# A minibinder on a MIP18 family-like domain

The target, a MIP18 family-like domain-containing protein from Thermogemmatispora: MMTSTERLMQALAEVQDPELSISIVDMGLVQRLQEQEGQVTVELTLTSTGCPCADWIREDIEQRLLAEPGVREVKVVFSWERPWTPQRLTLRGRHALRQLGYALES

The starting design, an 87-residue minibinder: GRRRRPRLKVVIIPIESKNPEEVMERIEEKFREVKKEVPGLYLRFLPGENGRSLLIIHATKSDEEKSLRGLEEFRRWVEKLLEEARQ

The binder lays three strands and their loops across the target. On one side, the target offers Trp56 and the acidic Asp17, Glu19, Glu59 and Asp60. On the other lie its largely nonpolar Met27, Trp84, Leu97, Leu100 and Tyr102.

All structures and outcomes here are computed by structure prediction, and none is measured. Every replacement is in the binder, and each variant is compared with the baseline, the best design up to that point.

## The N-terminal loop and the strands

We begin with glutamate in place of both Pro6 and Ile56. The proline rests on the target's Trp56, and the isoleucine, in strand 3, on its Glu19 and Leu20. What verdict would you give this pair?

Prediction: very unfavourable; binding drops sharply. No reliable complex emerges. Adding negative charge to an acidic surface is a likely cause, though either replacement could be responsible.

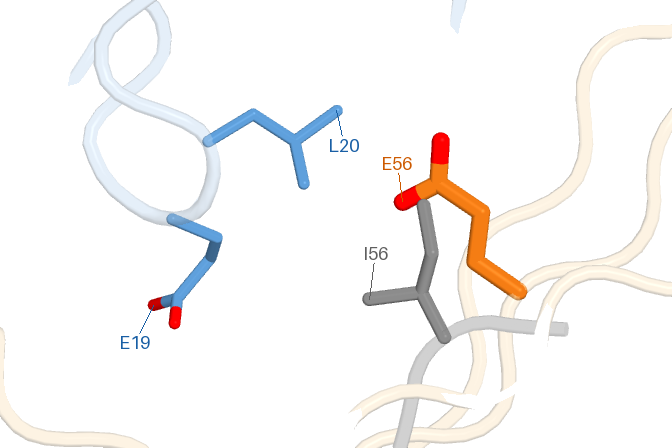
Glutamate in place of Ile56 beside the target's Glu19 and Leu20, with the old side chain gray, the new one orange and target residues blue. Dashes in these pictures mark polar contacts in a single prediction; the text follows the consensus of the predictions, so the two can differ.

Next come proline in place of Arg3, which forms a salt bridge with the target's Glu59, and lysine in place of Arg52, which grazes its Ala103. Is this variant a stronger predicted binder than the baseline?

Prediction: no, about equivalent. Pro3 makes no lasting contact, while Lys52 settles against Ala103. The salt bridge seems dispensable, as exposed ones often are. The starting design stays.

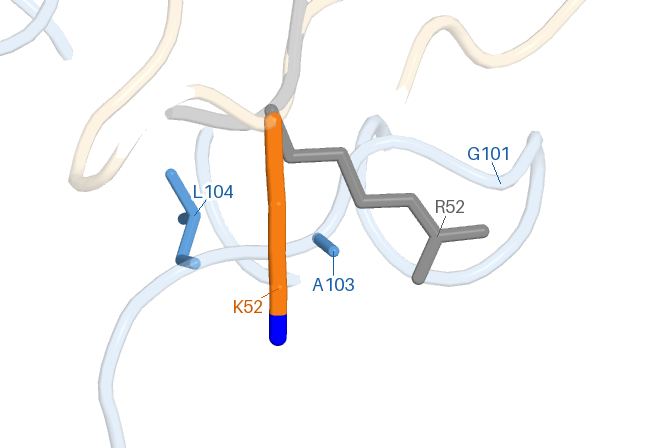
Lysine in place of Arg52, with the target's Gly101, Ala103 and Leu104.

Now take glutamate in place of Leu46 and methionine in place of Ile56. From strand 2, Leu46 touches the target's Met27, Thr47, Trp84 and Leu97; Ile56 lies on its Glu19 and Leu20. Plainly, does this help or harm?

Prediction: it harms binding greatly. The binder finds no dependable position. Burying a carboxylate among nonpolar groups is costly, so Glu46 is the likelier culprit, although the methionine is not tested alone.

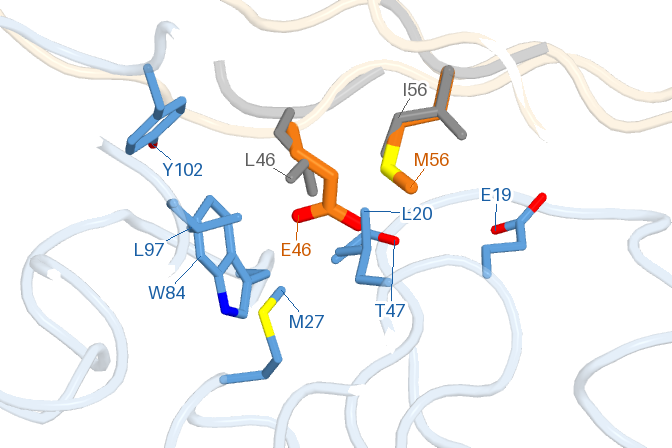
Glutamate in place of Leu46 and methionine in place of Ile56, laid onto the earlier pose near the target's Glu19, Leu20, Met27, Trp84 and Leu97.

Suppose we put glutamine in place of Leu46, in that same pocket, and valine in place of Leu54, which rests on the target's Leu100, Gly101 and Tyr102. Would you expect the target to be held more firmly?

Prediction: no, far less firmly. Again the docking is uncertain. Glutamine is uncharged but still polar, and valine has less reach than leucine, so both may fit the nonpolar patch poorly.

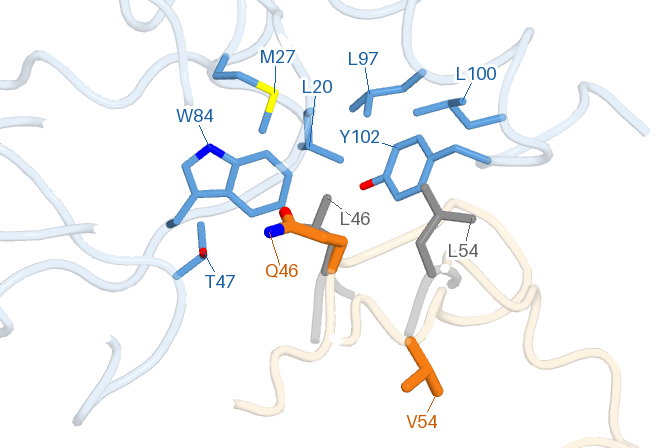
Glutamine in place of Leu46 and valine in place of Leu54, laid onto the earlier pose near the target's Met27, Trp84, Leu97, Leu100 and Tyr102.

Consider methionine in place of Leu8, which touches the target's Glu19 and Trp56, with threonine in place of Ile56, over its Glu19 and Leu20. What does that do to predicted affinity?

Prediction: it leaves it about the same. Met8 also reaches the target's Pro18, and Thr56 trades its packing for a hydrogen bond to Glu19. Arg3 loses its salt bridge, and Leu46 its contact with the target's Leu97. Gains and losses may cancel, and the baseline stands.

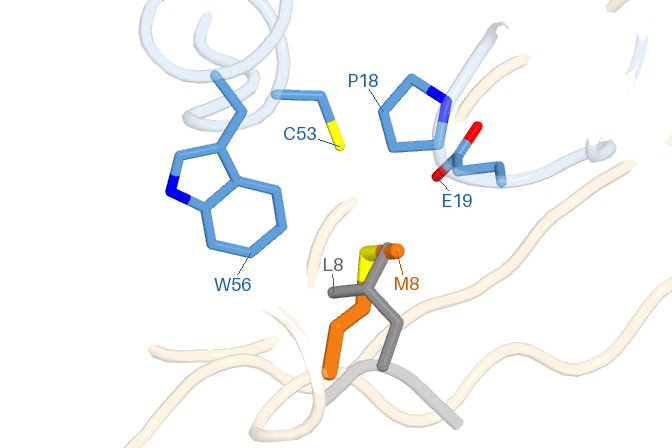
Methionine in place of Leu8, with the target's Pro18, Glu19, Cys53 and Trp56.

The next variant has valine in place of Ile12, which leans on the target's Leu100, and tyrosine in place of Phe45, which skims its Thr47. Is the modelled binding tighter or looser?

Prediction: neither; it roughly matches the baseline. Val12 only brushes the target's Leu20 and Leu100, and Tyr45 remains as marginal as the phenylalanine. Both positions appear to tolerate modest changes, but neither replacement is kept.

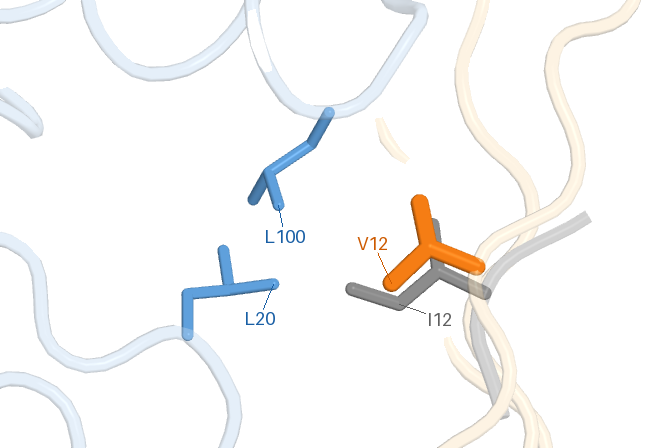
Valine in place of Ile12, with the target's Leu20 and Leu100.

## The periphery and the centre

Here we have proline in place of Arg2 and aspartate in place of Gly40. Neither original loop residue keeps contact with the target. What is your verdict?

Prediction: favourable; binding goes up, and this variant becomes the baseline. The new residues also stay clear of the target, but the binder's Leu46 gains contact with the target's Tyr102, and its Asn50 with Glu105. Reduced loop flexibility might contribute, although the contacts do not show how.

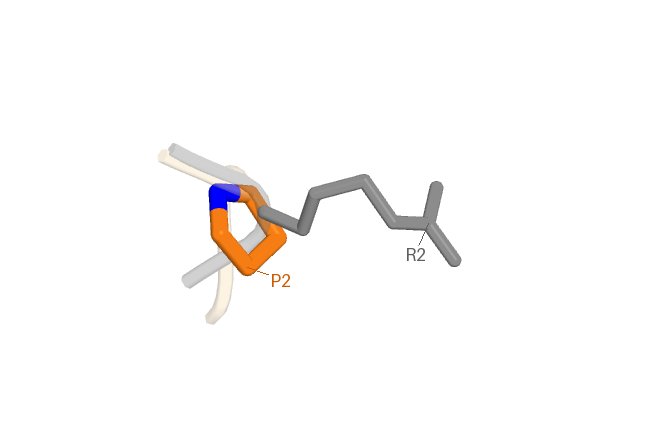
Proline in place of Arg2, with no target residue close enough to be drawn.

Now try lysine in place of Arg44 and valine in place of Leu54. The arginine forms salt bridges with the target's Asp17 and Glu19, hydrogen-bonds to Thr47 and touches Ser48. The leucine covers its Leu100 and Tyr102. Is this a stronger predicted binder?

Prediction: no, weaker. Lys44 keeps the Glu19 bridge and touches Thr47, but loses Asp17 and the hydrogen bond. Val54 retains only Tyr102. Lysine's amine probably cannot cover the partners that arginine's broad guanidinium does, though the shorter valine may share the blame.

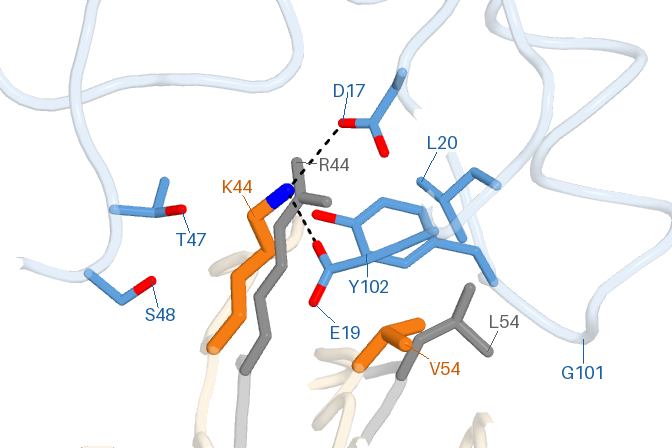
Lysine in place of Arg44 and valine in place of Leu54, with the target's Asp17, Glu19, Thr47 and Tyr102 among the residues drawn.

Take alanine in place of Pro20, in helix 1, and serine in place of Glu64, in a loop. Both originals lie clear of the target. Does the pair help or harm?

Prediction: it helps binding, and both are carried forward. Neither new residue meets the target. However, the binder's Asn50 and Gly51 now form backbone hydrogen bonds with the target's Leu104, and Arg52 with its Ala103. Arg5 loses a salt bridge to the target's Glu59, and Glu49 lets go of its Glu105. The backbone pairing may explain the gain, but its link to these replacements is unclear.

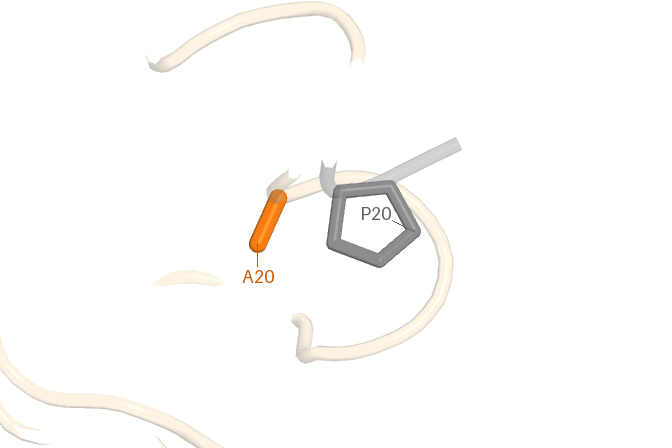
Alanine in place of Pro20, with no target residue near enough to be shown.

## The hairpin and the flanking contacts

What about methionine in place of Leu8, now against the target's Pro18, Glu19 and Trp56, with leucine in place of Gly48, which grazes its Tyr102, Ala103 and Leu104? Would you expect a firmer hold?

Prediction: no, a less firm one. Met8 loses Trp56. Leu48 touches Leu104, but the binder's Pro47 and Asn50 lose backbone hydrogen bonds to the target. Since Met8 was tolerated in another pairing, I suspect the loop needs glycine's freedom to bend.

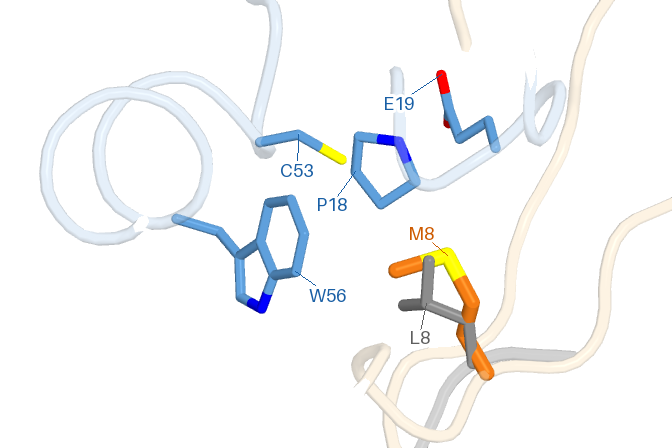
Methionine in place of Leu8, shown with the target's Pro18, Glu19, Cys53 and Trp56.

Next are leucine in place of Glu49 and aspartate in place of Leu54. Glu49 touches the target's Pro86 and hydrogen-bonds to its Gln87, while Leu54 covers its Leu100, Gly101 and Tyr102. What happens to predicted affinity?

Prediction: it falls steeply. No convincing complex forms. A polar contact receives a nonpolar side chain and a nonpolar patch receives a charge, so either mismatch could matter.

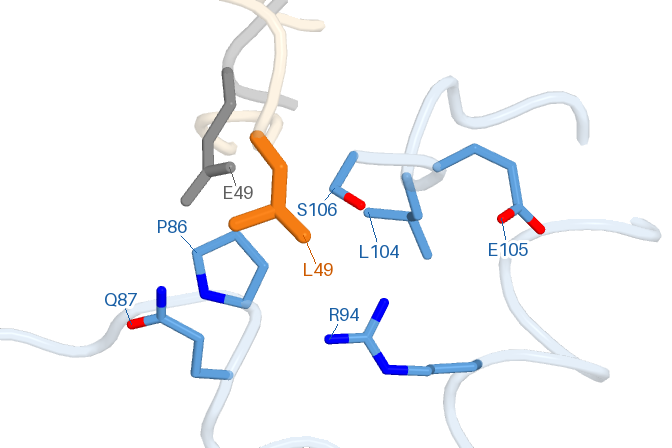
Leucine in place of Glu49, with the target's Pro86, Gln87, Arg94 and Leu104 to Ser106.

On strand 3, put tyrosine in place of Leu54, over that same patch, and arginine in place of Ile56, over the target's Glu19 and Leu20. Is the modelled binding tighter or looser?

Prediction: much looser. The placement becomes unreliable. Arginine could in principle pair with Glu19, but both side chains are larger, and crowding between strand and target is a plausible explanation.

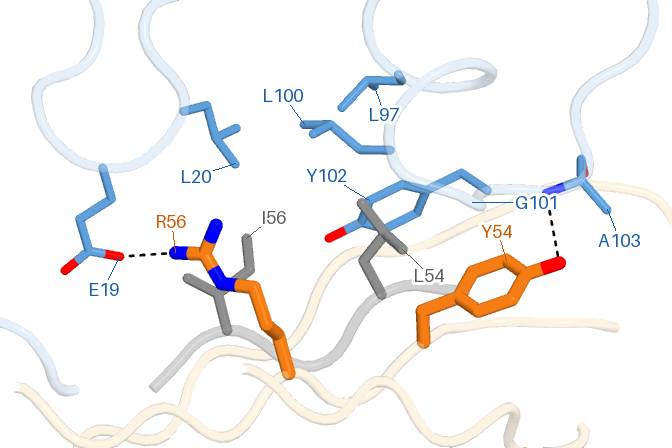
Tyrosine in place of Leu54 and arginine in place of Ile56, with the target's Glu19, Leu20, Leu100 and Tyr102 among their neighbours.

Now tyrosine goes in place of both Leu8 and His58. The leucine touches the target's Pro18, Glu19 and Trp56. The histidine hydrogen-bonds to that Glu19 and rests on it and Pro52. What verdict would you give?

Prediction: unfavourable; binding goes down. Tyr58 preserves the histidine's contacts, but Tyr8 exchanges Pro18 and Trp56 for the target's Cys53. The bridge to the target's Asp60 passes from Arg5 to Arg3. The larger rings may be displacing the N-terminal loop.

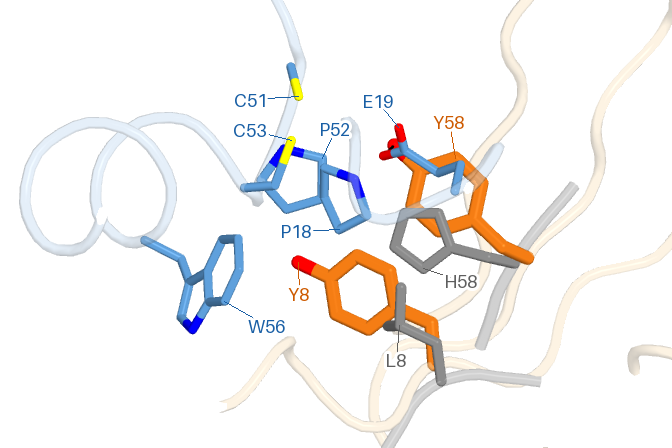
Tyrosine in place of Leu8 and His58, with the target's Pro18, Glu19, Pro52, Cys53 and Trp56.

In the hairpin, try tyrosine in place of both Gly48, which skims the target's Tyr102 to Leu104, and Glu49, which meets its Pro86 and Gln87. Is this a stronger predicted binder?

Prediction: no, weaker. Tyr48 finds no steady partner. Tyr49 moves to the target's Leu104 and Glu105, hydrogen-bonding to the latter, while Asn50 and Gly51 lose their backbone bonds to Leu104. As with leucine at 48, new side-chain contacts seem a poor exchange for backbone pairing.

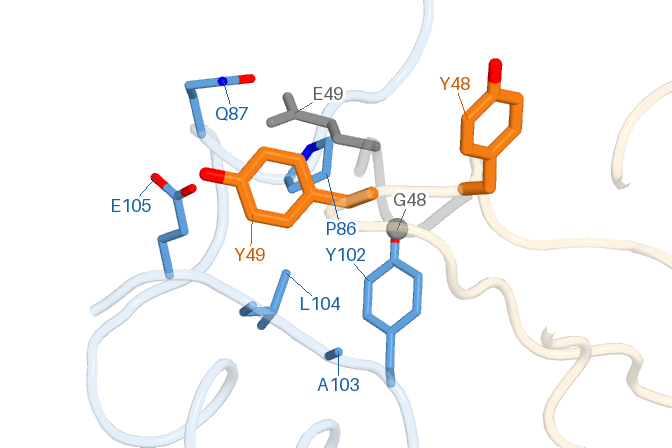
Tyrosine in place of Gly48 and Glu49, with the target's Pro86, Gln87 and Tyr102 to Glu105.

## Around the target's Trp56 and C-terminal tail

Consider arginine in place of Glu25, in helix 1 and out of contact, with methionine in place of His58, which meets the target's Glu19 and Pro52 and hydrogen-bonds to the former. Does this help or harm?

Prediction: it helps binding, giving a new baseline. Met58 gives up the hydrogen bond and lies against the target's Glu19, Cys53 and Trp56. A flexible nonpolar chain may fill this corner better than a ring. Arg25 touches no target residue, yet could help through overall charge, so the credit cannot be divided.

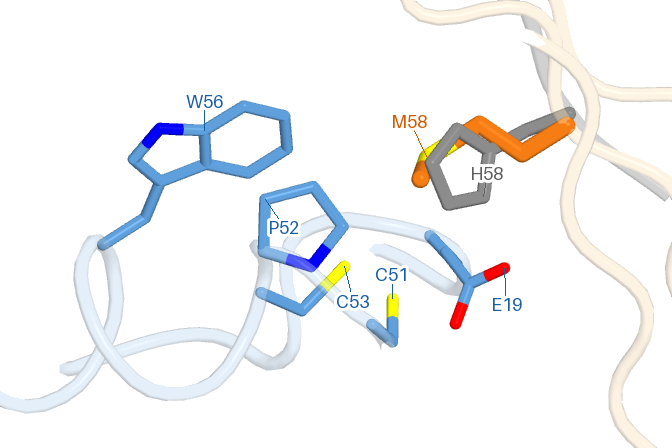
Methionine in place of His58, with the target's Glu19, Cys51, Pro52, Cys53 and Trp56.

Take glutamine in place of Pro6, which sits on the target's Trp56, and tyrosine in place of Arg52. The arginine hydrogen-bonds to the backbone of the target's Gly101 and lies along Ala103, pairing backbone to backbone. Would you expect a firmer hold?

Prediction: no, a far weaker one. Neither new residue keeps contact, and Asn50 loses its backbone bonds to the target's Leu104 and Ser106. The binder's Arg4 reaches Trp56, apparently without compensating. Both edges of the interface seem to loosen.

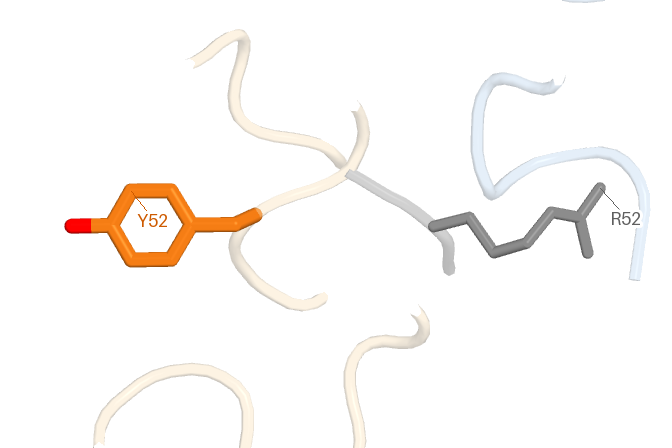
Tyrosine in place of Arg52, with the old binder laid onto the new pose and no target residue close enough to be drawn.

Now put phenylalanine in place of Leu8, which rests on the target's Pro18 and Trp56, and leucine in place of Pro47, which touches its Trp84 and makes a backbone hydrogen bond to its Tyr102. What does this do to predicted affinity?

Prediction: it reduces it greatly. The binder shifts on the target. Phe8 exchanges Trp56 for Glu19, Leu47 keeps the hydrogen bond but loses Trp84, and Leu46 leaves the target's Met27. Extra bulk at 8 and the loss of proline's rigid ring could both contribute.

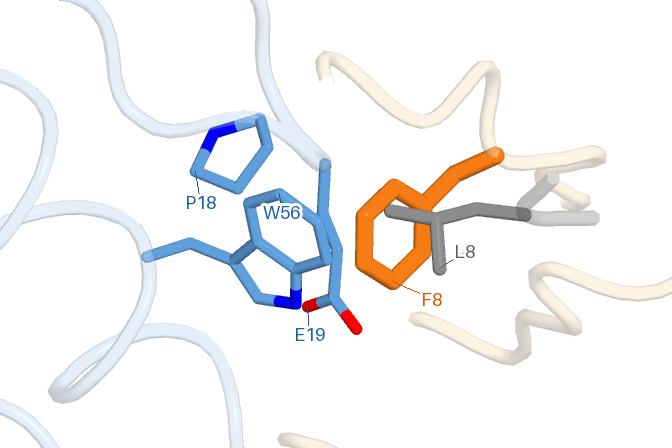
Phenylalanine in place of Leu8, with the target's Pro18, Glu19 and Trp56.

## What the target wants

The best design overall is the baseline carrying Pro2, Ala20, Arg25, Asp40, Met58 and Ser64: GPRRRPRLKVVIIPIESKNAEEVMRRIEEKFREVKKEVPDLYLRFLPGENGRSLLIIMATKSDSEKSLRGLEEFRRWVEKLLEEARQ

It is predicted to bind far better than the starting design, with a confidently modelled interface. Of its replacements, only Met58 steadily touches the target.

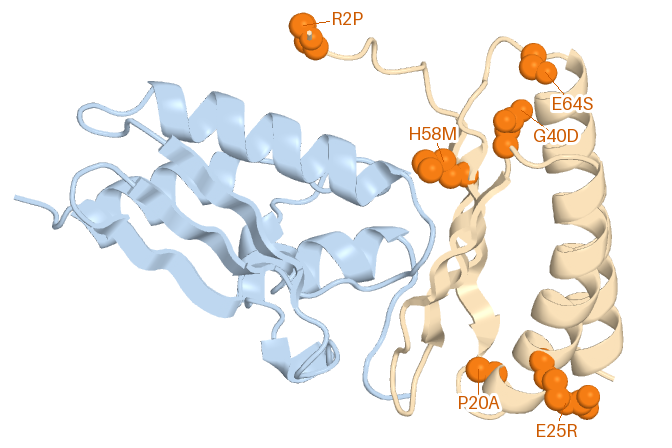
The whole final complex, with the target pale blue, the binder pale orange and side chains that differ from the start as orange spheres.

Because replacements came in pairs, preferences at single positions are inferences. The predictions favor leucine at binder positions 46 and 54, covering the target's Met27, Trp84, Leu97, Leu100 and Tyr102. They favor arginine at 44, engaging its Asp17, Glu19 and Thr47, and a compact, uncharged isoleucine or threonine at 56.

Around the target's Trp56, they favor the binder's Pro6, Leu8 and Met58. In the hairpin, they favor keeping Pro47, Gly48, Glu49 and Arg52, with binder residues 50 to 52 pairing with the backbone of the target's tail. Binder positions 3, 12 and 45 appear more forgiving.

The predictions argue against polar side chains at 6 and 46, changes of size or charge at 54, charge at 56, aromatic rings at 8, and bulk at 48.